Mutating a nanobody against a nuclear transport factor 2 family protein

The target is a bacterial protein of the nuclear transport factor 2 family, or possibly one domain of it: MRPTVETLIKQAYTAFNNRDIDAVLMLMTPDVHWPNGWEGGYVEGHDDVRAYWTRQWKELDPYVQPISIHQREDEKIVVNVRQQVKDKHGKPLFNGMVKHIYTIESGLIKSMEIEY

The starting binder is a nanobody: EVQLQASGGGLVQAGGSLRLSCAASGRTLYISAIAWFRQAPGKEREFVTAIYLKRGYTSYTDSVKGRFTISRDNAKNTVYLEMNSLKPEDTAVYYCATRPPFLGPNLNNPSRMDYWGQGTQVTVSS

This is the structural model for those sequences.
Amino acid sequence: MRPTVETLIKQAYTAFNNRDIDAVLMLMTPDVHWPNGWEGGYVEGHDDVRAYWTRQWKELDPYVQPISIHQREDEKIVVNVRQQVKDKHGKPLFNGMVKHIYTIESGLIKSMEIEY
Amino acid sequence: EVQLQASGGGLVQAGGSLRLSCAASGRTLYISAIAWFRQAPGKEREFVTAIYLKRGYTSYTDSVKGRFTISRDNAKNTVYLEMNSLKPEDTAVYYCATRPPFLGPNLNNPSRMDYWGQGTQVTVSS
């Protein structure tokens, strides 16, 4: 795995945790395919991702910590993630491990899938 | 902390209709989606349909599309499964289930569900 890809992925999590939507979207292709694990289905492109996270963050307080990052033989990037979700009052809703599977295109995030 | 109660099963002739309910209680703020699964005798539990409560996103297994409709009543914390044009192959015990949010949008895997309702029997005679 190229060091620039690992840095890209870590930057995406840091920006998300800081609620810096613009910084995260800069790391994604314009036609990014992203899972909507809260409302169902997928969102497509920067505008839809921004709208989805804006709705999510009004009600929920997620925190996503990459624990390990490795590249599969098919060149996809696998991230083992500690995911913690609280409501806006700090009450815990979820704390567990999930996998995020990234497809990179031209040095940017093209898509992600969640494995549980 | 979360409890699900499925009801509404029964015996019906082919071509008939039934409505199942799944009532949620407890910490219902943690429920983002409710899925229905069914298990016919001698078969594994299989996905039927699901609804995400926030915006009403739905998915259906192919064999029930156009015949089954899932809906929600968030004021009652209840999900309904309207089953029309029932066939003998729809005969099964039906279960509703849920899991924590943010574990991916695909609710098809019964082994990844945390909370299950008791099953309700649906029997479709020919």

All structures and binding effects here come from computation, not measurement. Numbering runs sequentially along each chain, without an antibody scheme. Each step mutates the template, meaning the best design so far.

The binder's CDR2 lies along the target's Trp38 to Gly41 stretch, with salt bridges from binder Lys54 to target Glu59 and binder Arg55 to target Glu39. In CDR3, Phe102 sits among the target's Trp38, Gln56, Leu60 and Val85, its backbone hydrogen-bonded to that of target Gly37. Binder Pro100 and Leu103 meet target Phe94, while CDR1 reaches target Lys91.

With isoleucine in place of Leu103 in CDR3, we'd expect weaker binding than the template's. Isoleucine keeps leucine's contacts with target Phe94 and Tyr116 and adds Val98, so the contacts do not explain the loss. Branching nearer the backbone may suit this loop less well.

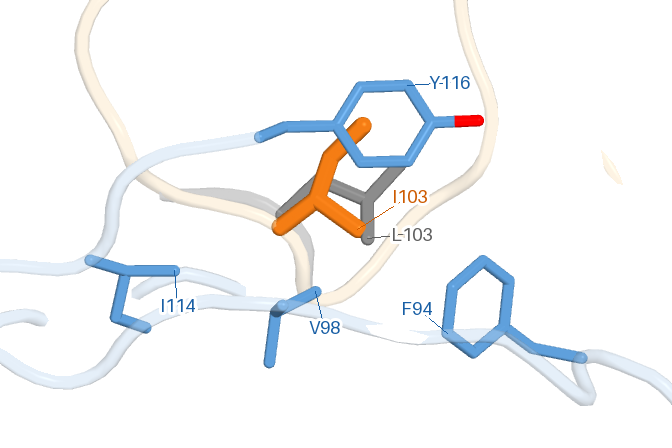
Isoleucine in place of Leu103 near target Phe94, Val98 and Tyr116, with the old side chain gray, the new one orange and target residues blue. Here and below, any dashes link polar atoms that lie close in one sampled model; the text goes by what most predictions agree on, which may be fewer bonds.

The next mutation is tryptophan in place of Tyr52 in CDR2, and the predicted verdict is destabilizing for binding. Tyrosine rests against target Trp38, Glu39 and Gly40. Tryptophan keeps these and reaches Gly37 too, but its larger ring may fit less comfortably.

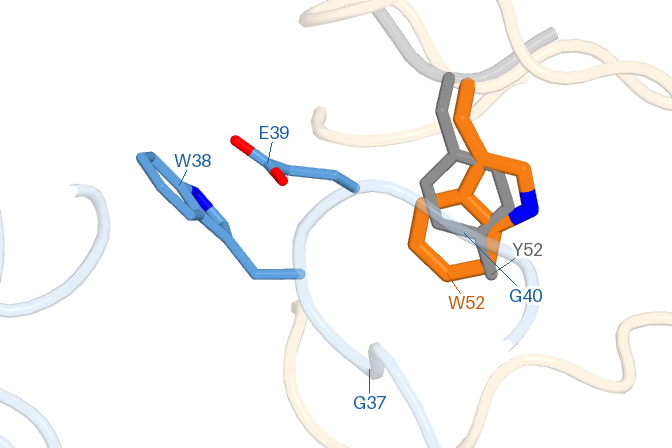
Tryptophan in place of Tyr52, beside target Gly37 to Gly40.

Glutamate in place of Leu103 is flagged for a predicted affinity loss. It still touches target Tyr116 but leaves Phe94, and binder Arg112 loses its hydrogen bond to the Tyr116 backbone. A carboxylate is probably a poor partner for this aromatic patch.

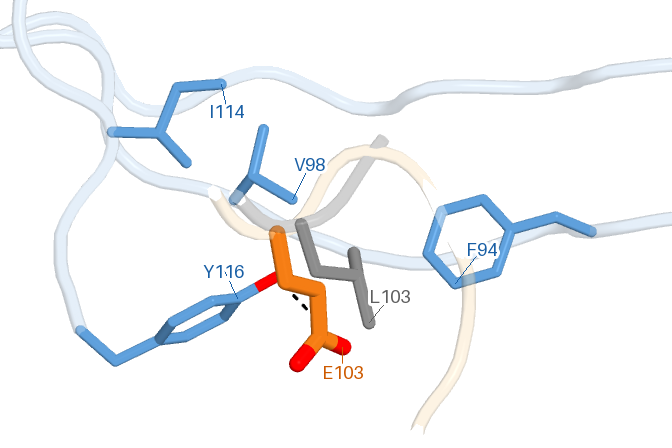
Glutamate in place of Leu103, with target Phe94 and Tyr116.

For asparagine in place of Tyr52, we'd expect much weaker binding. The amide hydrogen-bonds to the backbone of target Trp38 and Glu39 and stays against Glu39 and Gly40, but no longer packs with Trp38. Polar bonds apparently cannot make up for the ring.

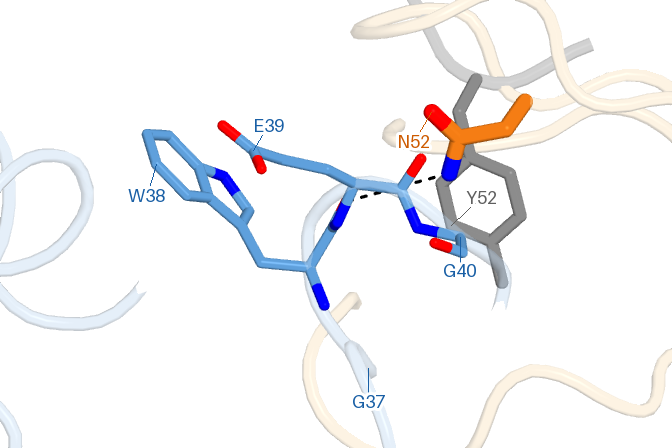
Asparagine in place of Tyr52, beside target Trp38, Glu39 and Gly40.

This step puts lysine in place of Tyr57 in CDR2, and is computed to be neutral for binding. Lysine covers target Gly40 and Gly41 as tyrosine does, suggesting that a ring is optional here. Contacts added elsewhere, from binder Leu103 to target Val98 and binder Asp114 to target Tyr116, bring no net gain.

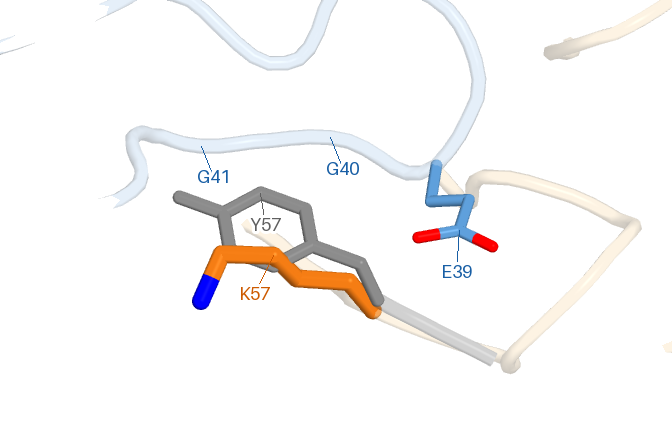
Lysine in place of Tyr57, near target Gly40 and Gly41.

Tyrosine in place of Pro105 in CDR3 draws a flag for lower predicted affinity. Proline nestles against target Pro35, Gly40, Gly41 and Tyr42, whereas tyrosine keeps only Pro35. Binder Pro101 gains contact with target Leu60, but Phe102 loses its backbone bond to target Gly37. The large ring seems to disturb the loop's seating.

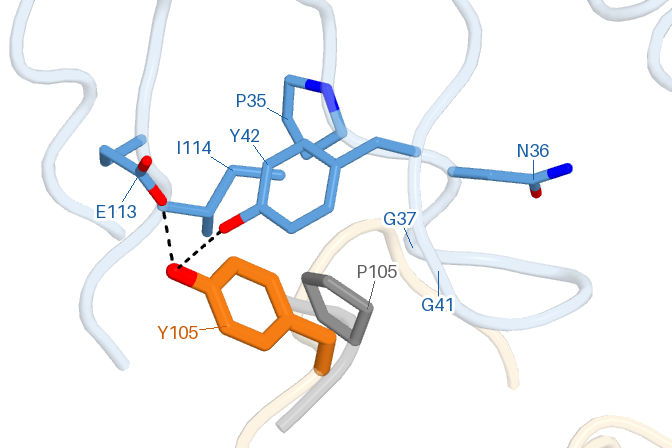
Tyrosine in place of Pro105, with target Pro35, Gly37, Gly41 and Tyr42.

With phenylalanine in place of Lys54 in CDR2, binding should be weaker, by prediction. Both side chains lie against target Trp38 and Glu39, but only lysine forms the salt bridge to Glu59. Losing that charge pair is the likely cost.

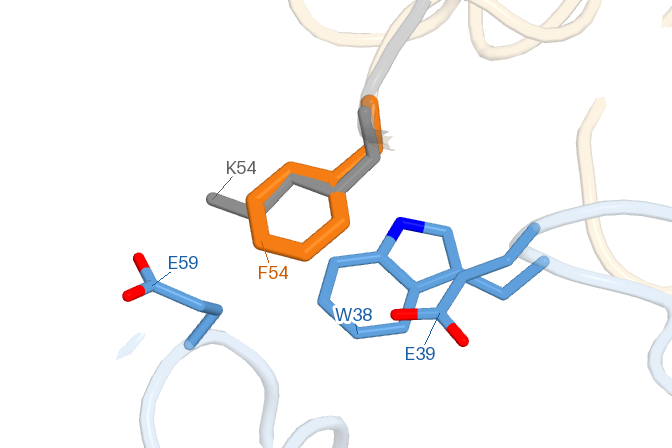
Phenylalanine in place of Lys54, near target Trp38, Glu39 and Glu59.

For isoleucine in place of Arg112 in CDR3, the computed verdict is neutral. Contact with target Tyr116 remains, while arginine's hydrogen bond to that residue's backbone goes. The bond seems to contribute little.

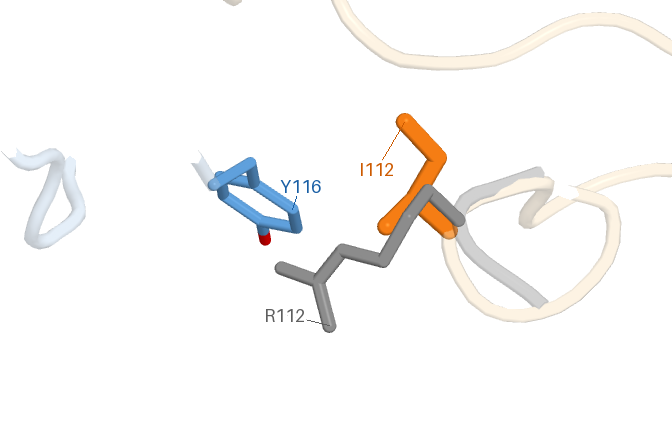
Isoleucine in place of Arg112, beside target Tyr116.

Valine in place of Pro105 is flagged for a predicted affinity gain. It holds on to target Pro35, Gly41 and Tyr42 and gives up Gly40, while binder Pro101 comes against target Trp38. A compact hydrophobic side chain may fit where tyrosine does not, and replacing proline may let the loop settle. Val105 joins the template.

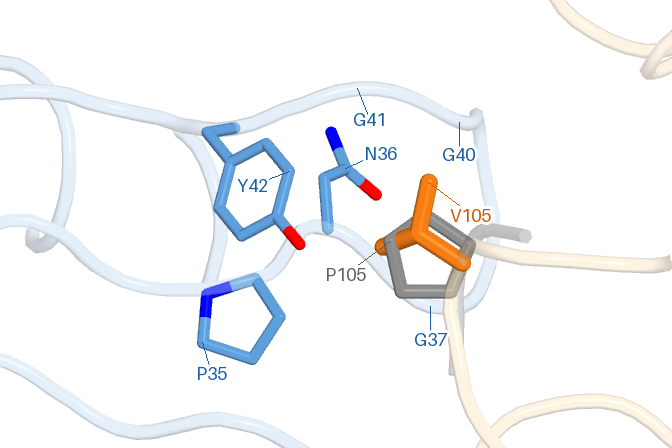
Valine in place of Pro105, among target Pro35, Gly41 and Tyr42.

For histidine in place of Tyr52, we'd expect binding far below the new template's. Histidine touches target Glu39 and Gly40 and hydrogen-bonds to the Gly40 backbone, but loses Trp38. Binder Pro101 also leaves Trp38, and Phe102 loses a backbone hydrogen bond to target Gln83. This smaller, more polar ring seems unable to stand in for tyrosine's.

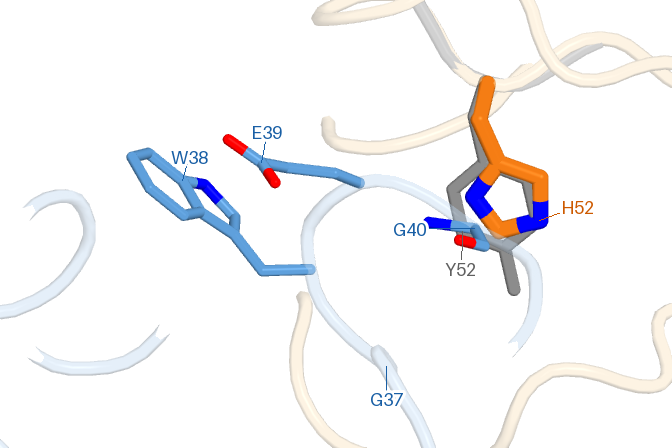
Histidine in place of Tyr52, beside target Trp38, Glu39 and Gly40.

In CDR1, the mutation is glycine in place of Tyr30, with a predicted verdict of no real change. Tyrosine leans on target Leu93, which glycine only grazes. That contact appears dispensable.

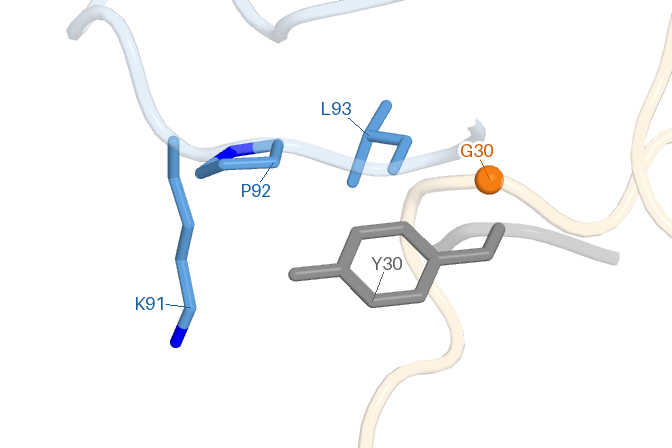
Glycine in place of Tyr30, near target Leu93.

Leucine in place of Pro100 in CDR3 is flagged for a large predicted affinity loss. Either residue touches target Phe94, but with leucine, binder Pro101 leaves target Trp38 and Phe102 loses its bond to Gln83. Proline's constrained backbone may be what positions the following residues.

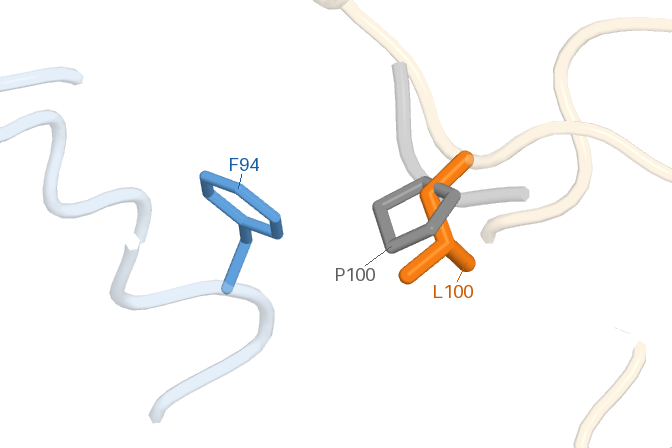
Leucine in place of Pro100, beside target Phe94.

With phenylalanine in place of Tyr52, we'd expect binding on par with the template's. The ring meets the same target residues, Trp38, Glu39 and Gly40. This isolates tyrosine's hydroxyl and suggests it adds little. The template keeps tyrosine.

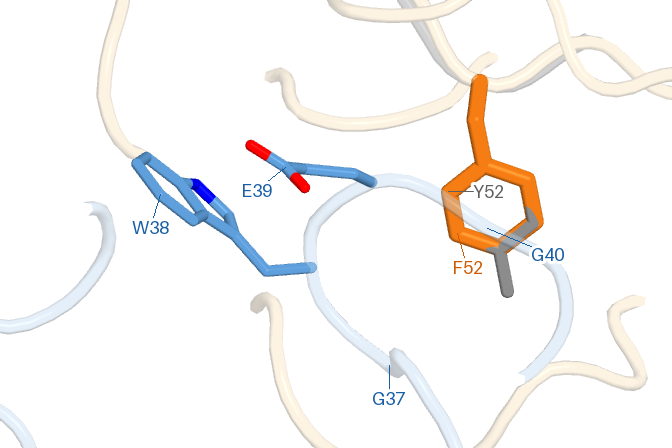
Phenylalanine in place of Tyr52, beside target Trp38, Glu39 and Gly40.

Arginine in place of Tyr52 is computed to be strongly destabilizing for binding. It hydrogen-bonds to the backbone of target Gly37 and Trp38 and touches Glu39 and Gly40, though without a salt bridge to Glu39. Packing with Trp38 goes, as does the bond from binder Phe102 to target Gln83. Again, hydrogen bonds seem a poor trade for the ring.

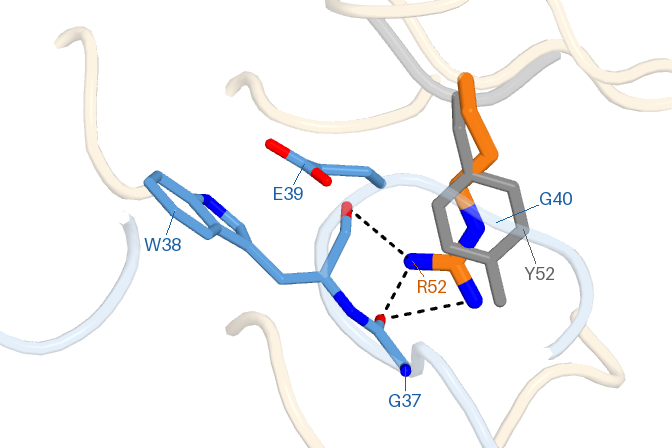
Arginine in place of Tyr52, beside target Gly37 to Gly40.

Alanine in place of Tyr52 raises a flag for a steep drop in predicted affinity. Its methyl group misses target Trp38 and scarcely reaches Glu39 and Gly40. Binder Lys54 loses its salt bridge to target Glu59, and Val105 parts from target Pro35 and Gly41. The ring may therefore support the placement of both CDR2 and CDR3.

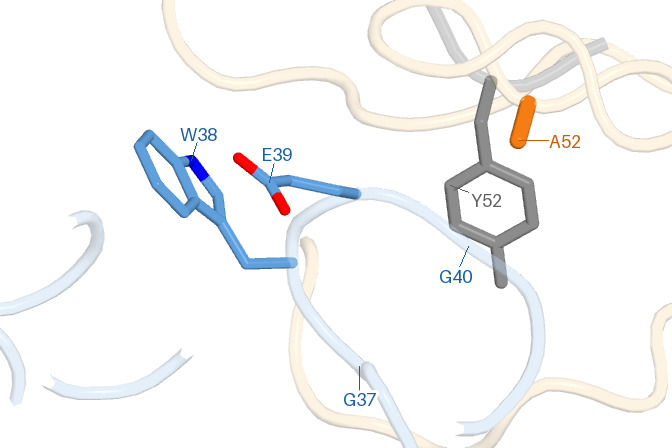
Alanine in place of Tyr52, near target Trp38, Glu39 and Gly40.

For isoleucine in place of Tyr57, we'd expect about the same binding as the template's. It keeps target Gly40 and lets go of Gly41. Together with the lysine result, this points to a tolerant position.

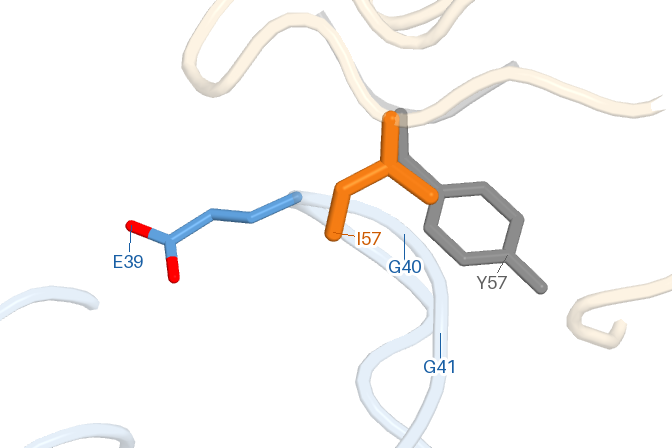
Isoleucine in place of Tyr57, near target Gly40 and Gly41.

This step puts proline in place of Arg112, and the predicted verdict is stabilizing for binding. Like isoleucine, proline touches target Tyr116 without arginine's hydrogen bond. Binder Phe102 also loses its bond to target Gln83, so that bond alone is unlikely to account for the earlier losses. The contacts do not explain the gain, though proline may stiffen CDR3 in a useful shape. Pro112 joins Val105 in the template.

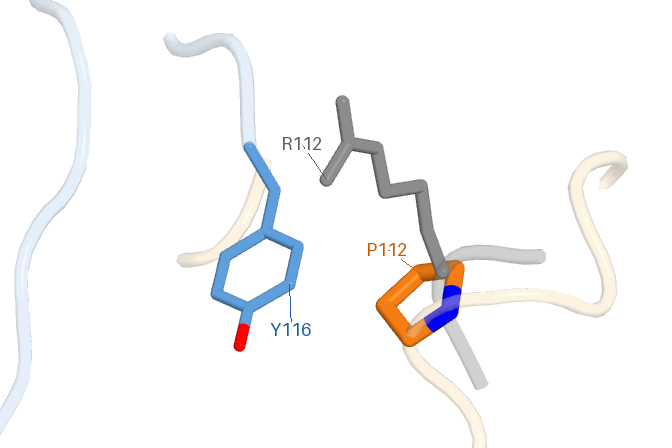
Proline in place of Arg112, beside target Tyr116.

Arginine in place of Phe102 is flagged for a large predicted affinity loss. Phenylalanine sits among target Gly37, Trp38, Gln56, Leu60, Gln83 and Val85. Arginine abandons them, and the Gly37 backbone bond, to touch Phe94 instead, and the binder's pose shifts. Binder Leu103 moves from target Phe94 to Gln56, and binder Arg27 and Leu29 leave target Leu93. New contacts, including a hydrogen bond from binder Tyr30 to target Asp87, do not compensate. The largely hydrophobic pocket probably resists a charge.

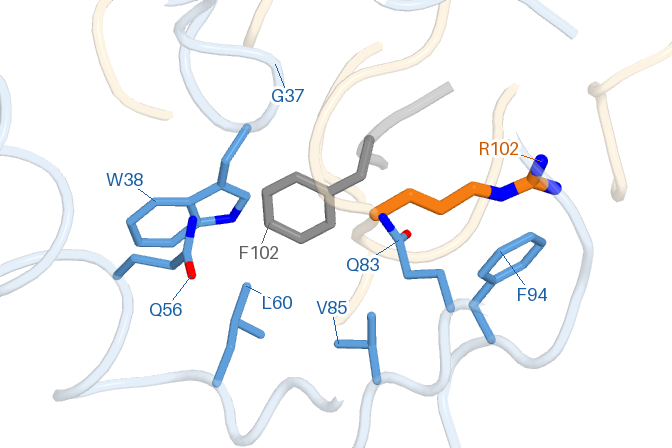
Arginine in place of Phe102, with target Trp38, Gln56, Leu60, Val85 and Phe94.

The best design carries valine in place of Pro105 and proline in place of Arg112. Its interface is modelled with confidence, and it is predicted to bind far better than the start: EVQLQASGGGLVQAGGSLRLSCAASGRTLYISAIAWFRQAPGKEREFVTAIYLKRGYTSYTDSVKGRFTISRDNAKNTVYLEMNSLKPEDTAVYYCATRPPFLGVNLNNPSPMDYWGQGTQVTVSS

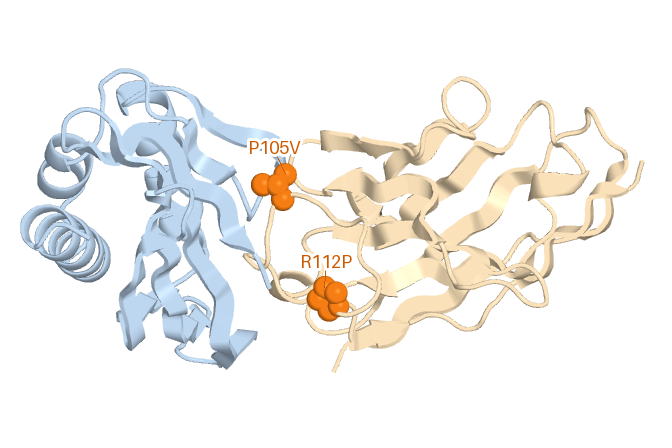
The whole final complex, with the target pale blue, the binder pale orange and the mutated Val105 and Pro112 side chains as orange spheres.

For this target, the predictions favor a binder built around the target's Trp38. Keep Phe102 in the pocket formed with Leu60 and Val85, and tyrosine or phenylalanine at binder position 52 against Trp38 to Gly40. They also favor Lys54 paired with target Glu59, Pro100 and Leu103 against target Phe94, a compact valine at 105 by target Pro35 and Tyr42, and proline at 112 by target Tyr116. Binder positions 30 and 57 tolerate the changes tried.

The predictions disfavor arginine at 102, glutamate or even isoleucine at 103, a bulky ring at 105, and giving up the proline at 100 or the charge at 54. At 52, avoid small, polar, charged or oversized side chains, even those that add hydrogen bonds.